The target is mouse lymphocyte antigen 6F.

Target sequence: LECYNCLGVSLGIACKSITCPYPDAVCISQQVELIVDSQRRKVKNKLCFPFCPANLENMEILGTTVNVNTSCCKEDLCNAPFSTGG

Starting binder sequence: NFMVDKLLALVRAAPAKHLATIAIIAVAFIVNLPSKEERLRYFRELLSILRARAEEARRAVEADPGSAEKRLNLRRAKGTIEYVRYHYRQVQNQ

This is the structural model for those sequences.
């Protein structure tokens, strides 16, 4: 399985691909929002992972709010680079 | 690094079902740190945390062998460790 792999990137940077090193891997597209000390941070990830992780809706841990939208797919390069049109 | 320290604390405290998601976020911040030595140090700390979480999951399975949920938690902790080890090795080879 081949997936795009780019972590915490700005949208203007080309996202390279890797061959997944895990059996039964999934490709992931993930959008993260963190609120730390009243500061909002947005992170976008494309990755290869051994399983599909759970979505995480506005969970507060240790004063930090975490909101994560995760999309999983199992075809080569299916977690396409972030769309420029949305 | 303040943000990475916060995320590692979150990995320690996260519910088992969200362990992987928080760990992925931590890795994303670690790989973007400017110092190779700092990246390696944080990866070692993250792996230490995850190994402790996997040990907790293993003991939970031993205490309740019939629980599919606890077996799944253990399997997912192990997979999360493999993910983090992959990125750690990439930094070691830079």

All structures and binding outcomes here are computed predictions, and none comes from an assay.

The first mutant is R76N, in helix 4 of the binder, where the arginine rests against target F51. Predicted affinity is essentially unchanged, so the starting design remains the incumbent, the best so far and the parent of the next mutant. Asparagine still reaches F51, which suggests that this contact needs neither length nor positive charge.

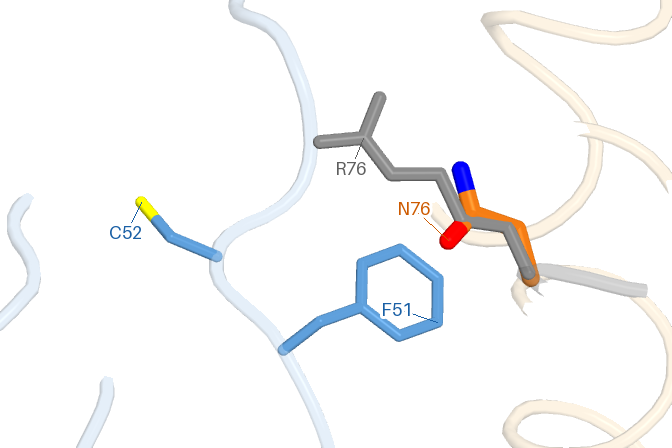
R76N beside target F51 and C52, with the old side chain in gray, the new one in orange and target residues in blue. Dashes in these pictures mark polar contacts in a single prediction; the text goes by what most predictions agree on, which may be fewer bonds.

T21I+I22W changes two neighbors in helix 2. T21 hydrogen-bonds to the backbone of target A54 and touches L56 and V68, while I22 meets target L56 and V66. The prediction is a tie, and neither mutation is kept. Isoleucine gives up the hydrogen bond but adds target P53, and tryptophan extends to target L34 and I61. The extra nonpolar contact may simply offset what is lost.

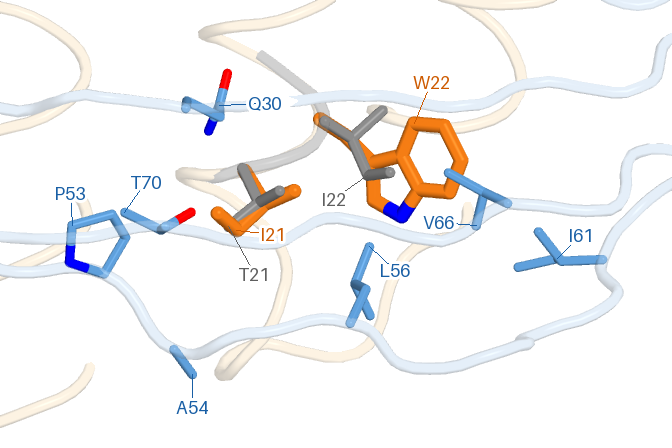
T21I+I22W among target Q30, P53, A54, L56, I61, V66 and T70.

In M3D+I25Y, the helix 1 methionine starts out on target V36, and the helix 2 isoleucine on target V32 and L34. This mutant is a poorer predicted binder. The aspartate finds no lasting partner; the tyrosine adds target V43, but binder F29 loses target L34. Either a charge beside a nonpolar patch or a bulky ring crowding the strands could be responsible.

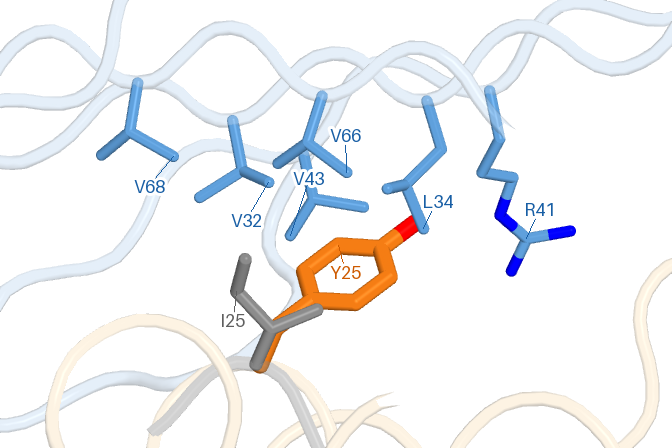
I25Y with target V32, L34, R41, V43, V66 and V68.

M3I replaces the same methionine, on target V36, with a branched hydrophobe. It comes out level in the prediction and is set aside. The isoleucine leans on target R41 instead, while the binder's own L7 picks up target L34. This end of helix 1 seems able to exchange contacts at little cost.

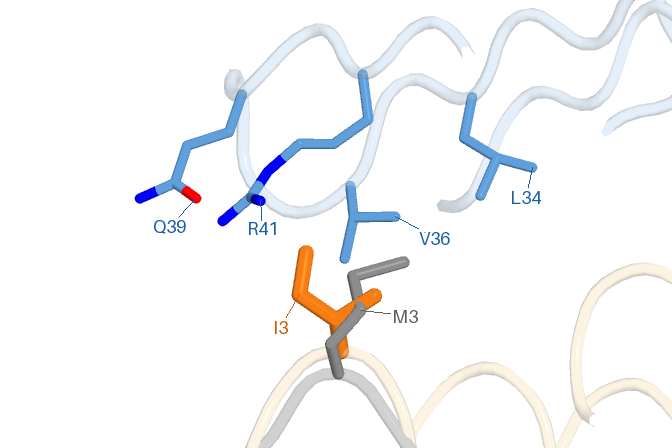
M3I near target L34, V36, Q39 and R41.

F2R+R76W alters a helix 1 phenylalanine that touches target V36, along with the arginine on target F51. Predicted binding hardly moves, and the incumbent stays. R2 forms a salt bridge with target D37, and W76 keeps the contact with F51. The new ion pair may do little more than repay the cost of shedding water and losing a nonpolar contact.

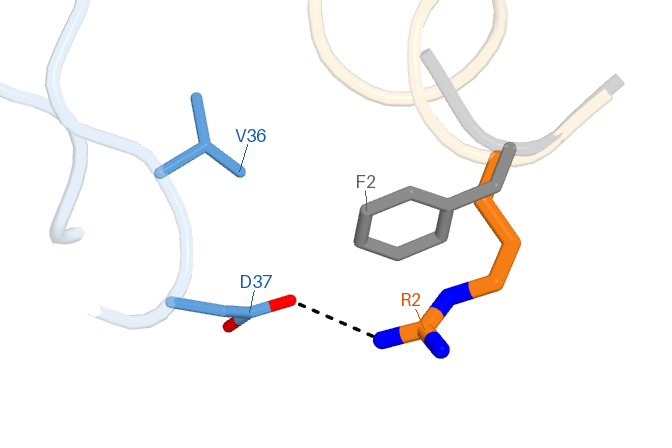
F2R alongside target V36 and D37.

Next is A20G+A52R. A20 in helix 2 sits against target F49 and F51, whereas A52 in helix 3 has no regular contact with the target. The pair makes no real difference to predicted affinity and is dropped. Glycine only grazes the two rings, R52 stays out of contact, and binder T21 loses its hydrogen bond. The contacts do not explain why these losses are tolerated.

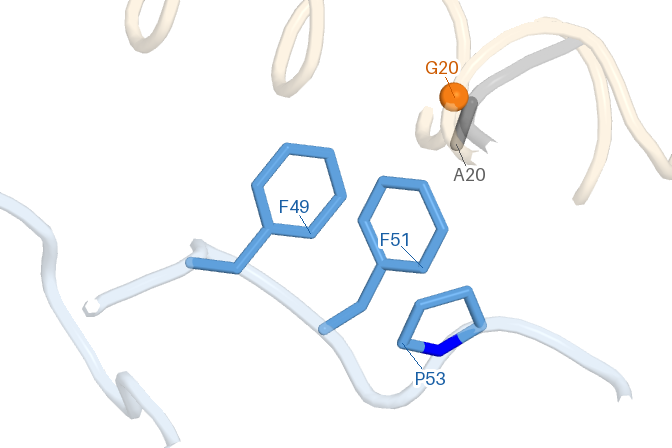
A20G facing target F49, F51 and P53.

K6W+G79D involves two marginal contacts: K6 in helix 1 brushes target V36, L62 and T64, and G79 in helix 4 brushes target P50 and F51. The mutant is neither a better nor a poorer predicted binder. W6 lies against V36 and hydrogen-bonds to T64, and D79 settles onto P50 and F51. However, binder F2 and M3 lose target V36, and binder L10 loses target T64, so the new contacts probably just replace existing ones.

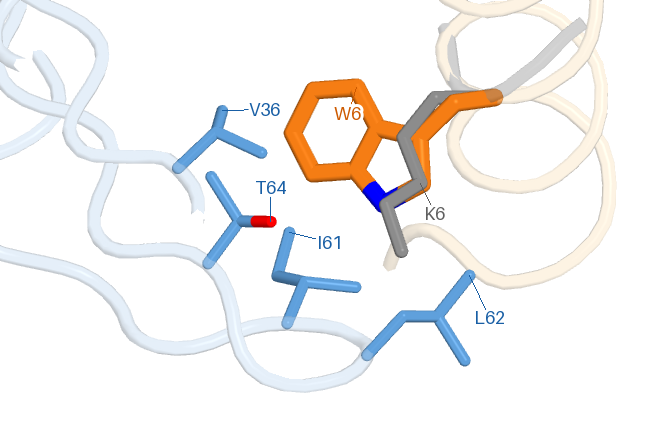
K6W with target V36, I61, L62 and T64.

H18L+E82T replaces a helix 2 histidine lying on target L56 and M59, and a helix 4 glutamate that just reaches target Y22. Predicted affinity is lower. Leucine retains both partners and threonine engages Y22, but binder P15, I22 and Y86 lose target M59, L56 and I18, respectively. The histidine may help seat its neighbors, although the two mutations cannot be separated.

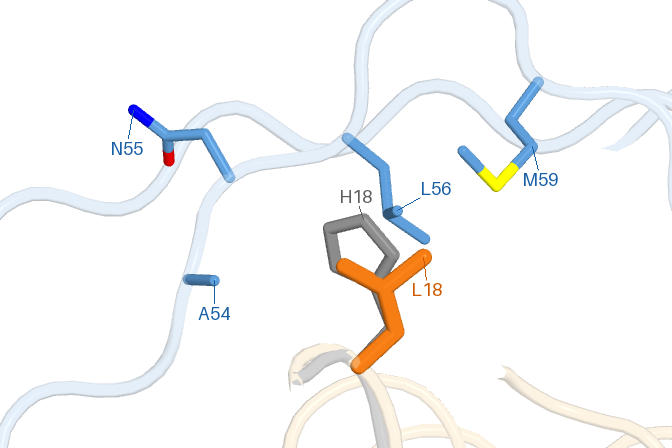
H18L beside target A54, N55, L56 and M59.

H18W+Y86V changes that histidine on target L56 and M59 together with a helix 4 tyrosine that covers target I18 and P21. It probably comes out behind in the prediction. Tryptophan adds a hydrogen bond to the backbone of target N55, while valine contacts target Y22 in place of the tyrosine's partners. Binder P15 and I22 again lose contacts, so disturbed packing around position 18 is one plausible cause, and the missing tyrosine ring another.

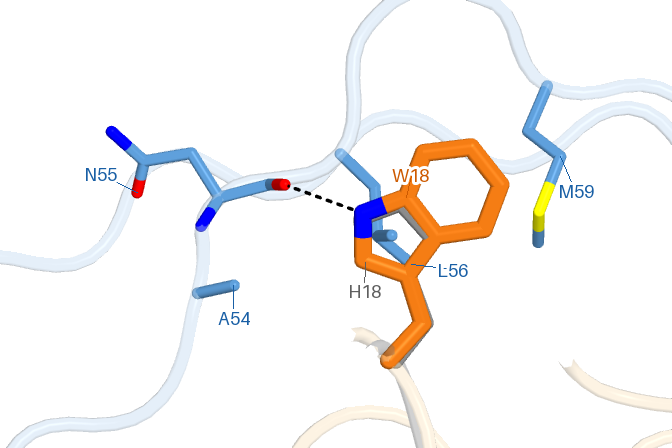
H18W beside target A54, N55, L56 and M59.

Y83F removes the hydroxyl from a helix 4 tyrosine set among target Y22, L47 and F49. The mutant is a better predicted binder and becomes the incumbent. Phenylalanine keeps the same partners, while binder H87 takes over from V31 in touching target L7. That exchange also occurs with R76N, to no benefit, so the likelier explanation is that this largely nonpolar patch prefers a ring with no hydroxyl to desolvate.

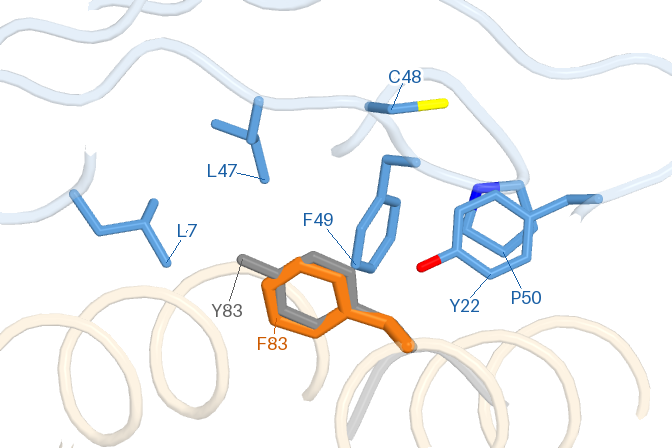
Y83F among target L7, Y22, L47, C48, F49 and P50.

On that background, M3I+P34E changes the methionine on target V36 and a loop proline with no persistent target contact. Predicted affinity holds steady, and neither mutation is carried forward. Isoleucine again moves to target R41, and the glutamate finds no partner. As before, position 3 appears to accept either hydrophobe.

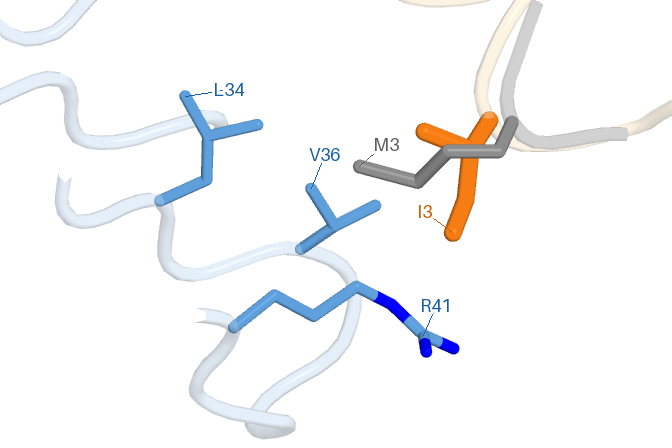
M3I near target L34, V36 and R41.

Both mutations of L74W+E82A lie in helix 4, where L74 makes no sustained contact and E82 now rests on target Y22. The pair comes out ahead in the prediction and joins Y83F in the incumbent. Tryptophan remains off the target and alanine still touches Y22, so the contacts offer no clear explanation. Removing a charge beside the ring could help, as could alanine's preference for helices or an effect of W74 within the binder.

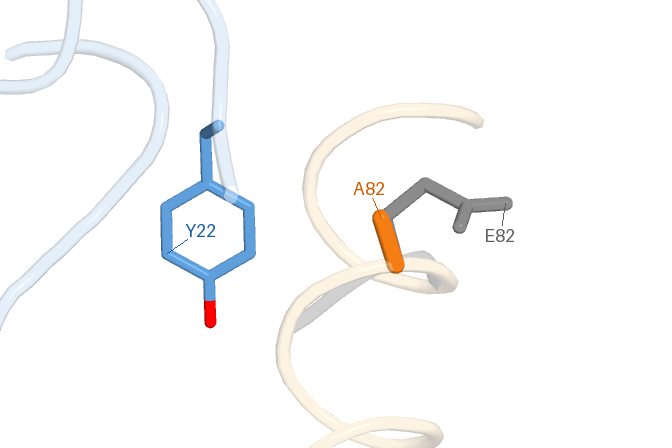
E82A next to target Y22.

Farther along helix 4, H87N+V91T replaces a histidine touching target L7 and a valine with no stable target partner. Predicted affinity is higher, and both mutations pass into the incumbent. Asparagine only skims L7, and threonine stays clear of the target. With no new contact to account for the gain, one possibility is that small polar residues suit this end of the helix; which mutation matters is unresolved.

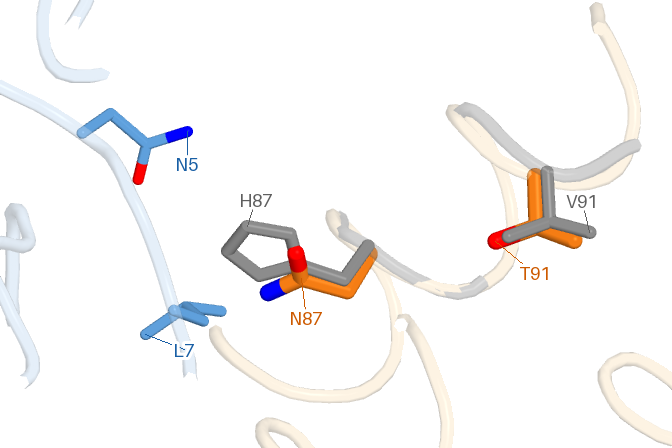
H87N+V91T with target N5 and L7.

H18F+A82V puts an aromatic hydrophobe in place of the histidine on target L56 and M59, and enlarges the alanine on target Y22. The result is a poorer predicted binder. Both residues keep their partners and phenylalanine adds target A54, but binder K6 loses the hydrogen bond it now makes to the backbone of target L62. Binder P15 also leaves target M59, as with leucine and tryptophan at position 18. Histidine may fit this corner best, though each replacement comes with a second mutation.

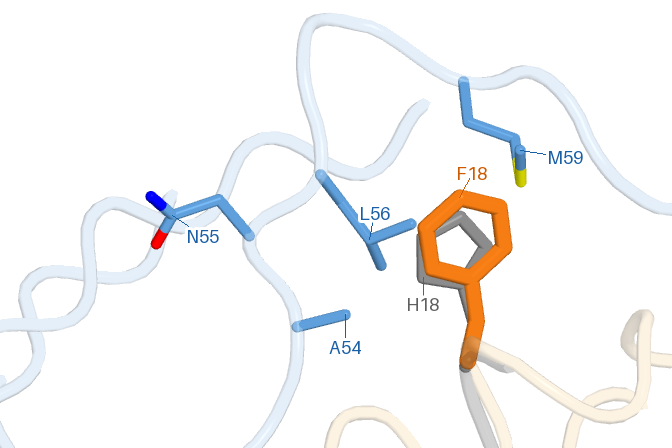
H18F beside target A54, N55, L56 and M59.

M3I+T21M alters the methionine on target V36 and the threonine that bonds to the target's A54 backbone beside L56 and V68. It falls behind the incumbent in the prediction. I3 touches target V36 and R41; M21 adds target P53 and T70 but forfeits the hydrogen bond, and binder I22 loses target V66. Since M3I is neutral on earlier backgrounds, suspicion falls on T21M. The mutant carrying T21I loses the same bond without penalty, so the trouble may be a long side chain replacing a compact, β-branched one.

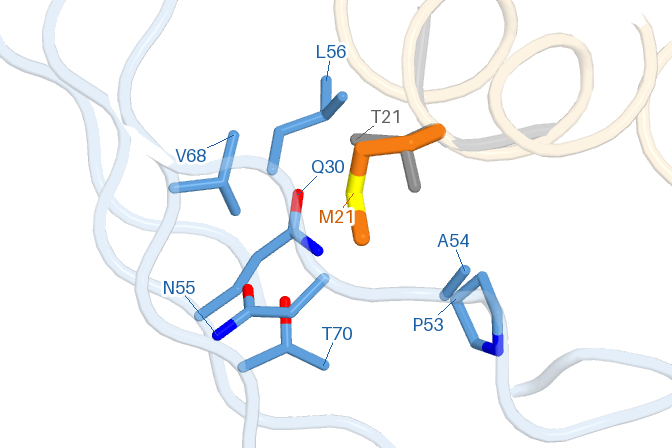
T21M among target Q30, P53, A54, N55, L56, V68 and T70.

In A13M+G79R, the helix 1 alanine touches target L62, and the glycine lies at the fringe of target P50 and F51. The prediction puts mutant and incumbent on a par, so the incumbent stands. Arginine contacts both residues and hydrogen-bonds to the P50 backbone, whereas methionine makes only glancing contact with target I61 and L62. Binder K6 loses its hydrogen bond, so gains on helix 4 may cancel losses on helix 1.

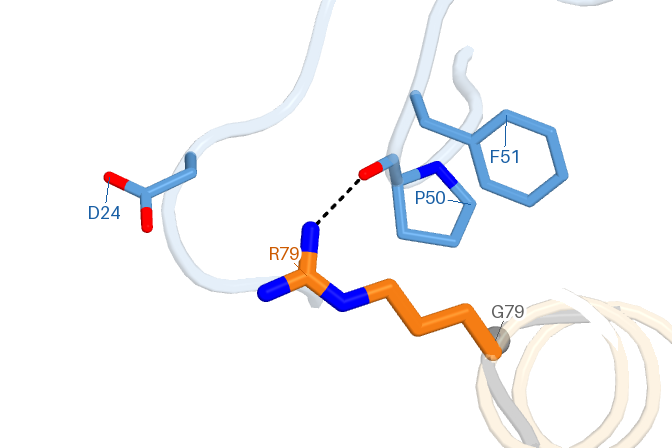
G79R with target D24, P50 and F51.

I24T+A28F sits in the middle of helix 2, where I24 contacts target L47 and F49, and A28 contacts target L7. Predicted affinity is far lower. Threonine keeps its partners and hydrogen-bonds to target Q30, and phenylalanine spreads to target G8 and V43, but binder N32 loses its bond to the target's L7 backbone. The ring may wedge the surfaces apart, and the threonine may weaken a hydrophobic patch.

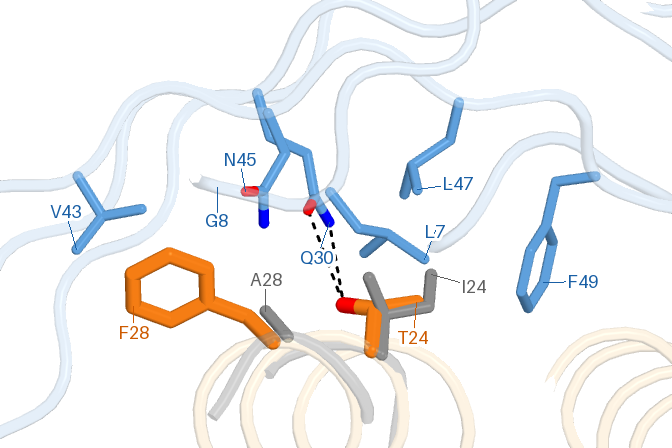
I24T+A28F among target L7, G8, Q30, V43, N45, L47 and F49.

A28V+G79R makes a smaller change to the alanine on target L7 and again replaces the glycine near target P50 and F51. This mutant comes out behind in the prediction. Valine adds target N45, and arginine repeats its backbone bond while gaining a salt bridge to target D24; binder A82 loses target Y22. Because G79R is tolerated alongside A13M, crowding by the valine is the likelier cause.

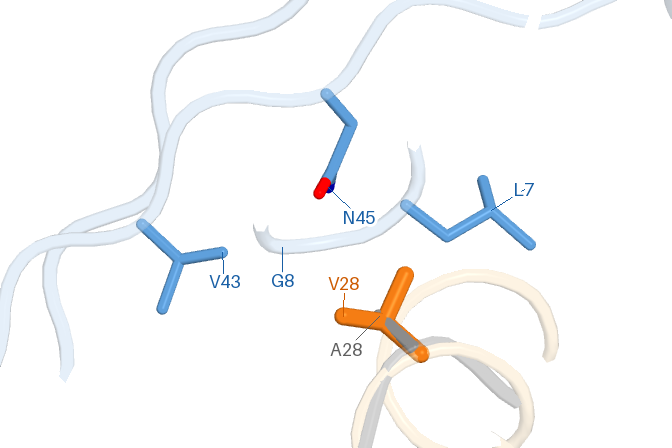
A28V with target L7, G8, V43 and N45.

A14L+A28R enlarges two alanines, one in a loop that scarcely reaches target I61 and the other on target L7. It is a poorer predicted binder than the incumbent. Leucine settles against I61, and arginine adds target V43 and a hydrogen bond to target N45, but binder F2 and P15 lose target V36 and M59. Every mutant with a larger residue at position 28 has lower predicted affinity, which suggests limited room, although none changes that position alone.

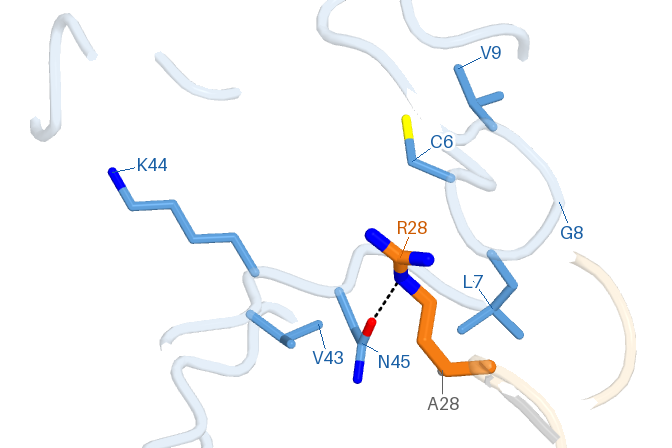
A28R among target C6, L7, G8, V9, V43, K44 and N45.

The best design overall carries L74W+E82A+Y83F+H87N+V91T, all in helix 4. It is a far better predicted binder than the starting design, and its interface is modelled with confidence.

Final binder sequence: NFMVDKLLALVRAAPAKHLATIAIIAVAFIVNLPSKEERLRYFRELLSILRARAEEARRAVEADPGSAEKRLNWRRAKGTIAFVRYNYRQTQNQ

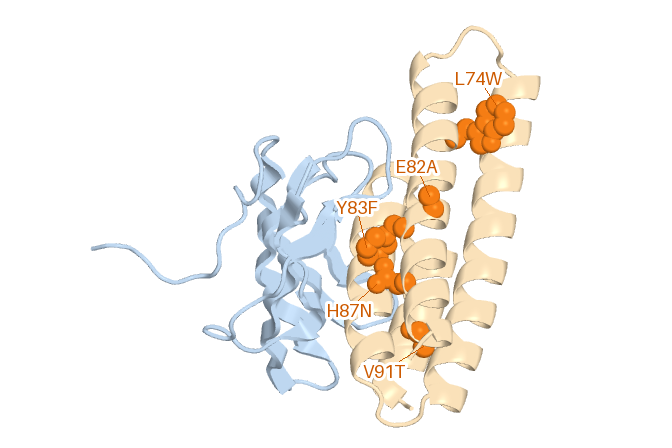
The final complex, with the target in pale blue, the binder in pale orange and the side chains that differ from the start as orange spheres.

The predictions favor a mostly hydrophobic helix 2 laid against the target's strands. Binder A20 and I24 cover the target's L47, F49 and F51 patch, binder I25 and F29 cover target V32, L34 and V43, and binder I22 meets target V66. Binder T21 and N32 supply hydrogen bonds to the target backbone. Paired mutations point to keeping histidine at binder position 18, a β-branched residue at 21 and alanine at 28. Helix 1 adds nonpolar contacts through F2, M3, L10 and A13, plus a hydrogen bond from K6, and accepts several substitutions without predicted gain.

On helix 4, the clearest preference is for phenylalanine over tyrosine at 83, against target Y22, L47 and F49. Alanine at binder position 82 with tryptophan at 74, and asparagine at 87 with threonine at 91, are favored as pairs, while Y86 stays on target I18 and P21. The predictions argue against bulk at binder position 28 and, less directly, against threonine at 24 or tyrosine at 25. They also give no reason to add hydrogen bonds or salt bridges at the expense of existing packing.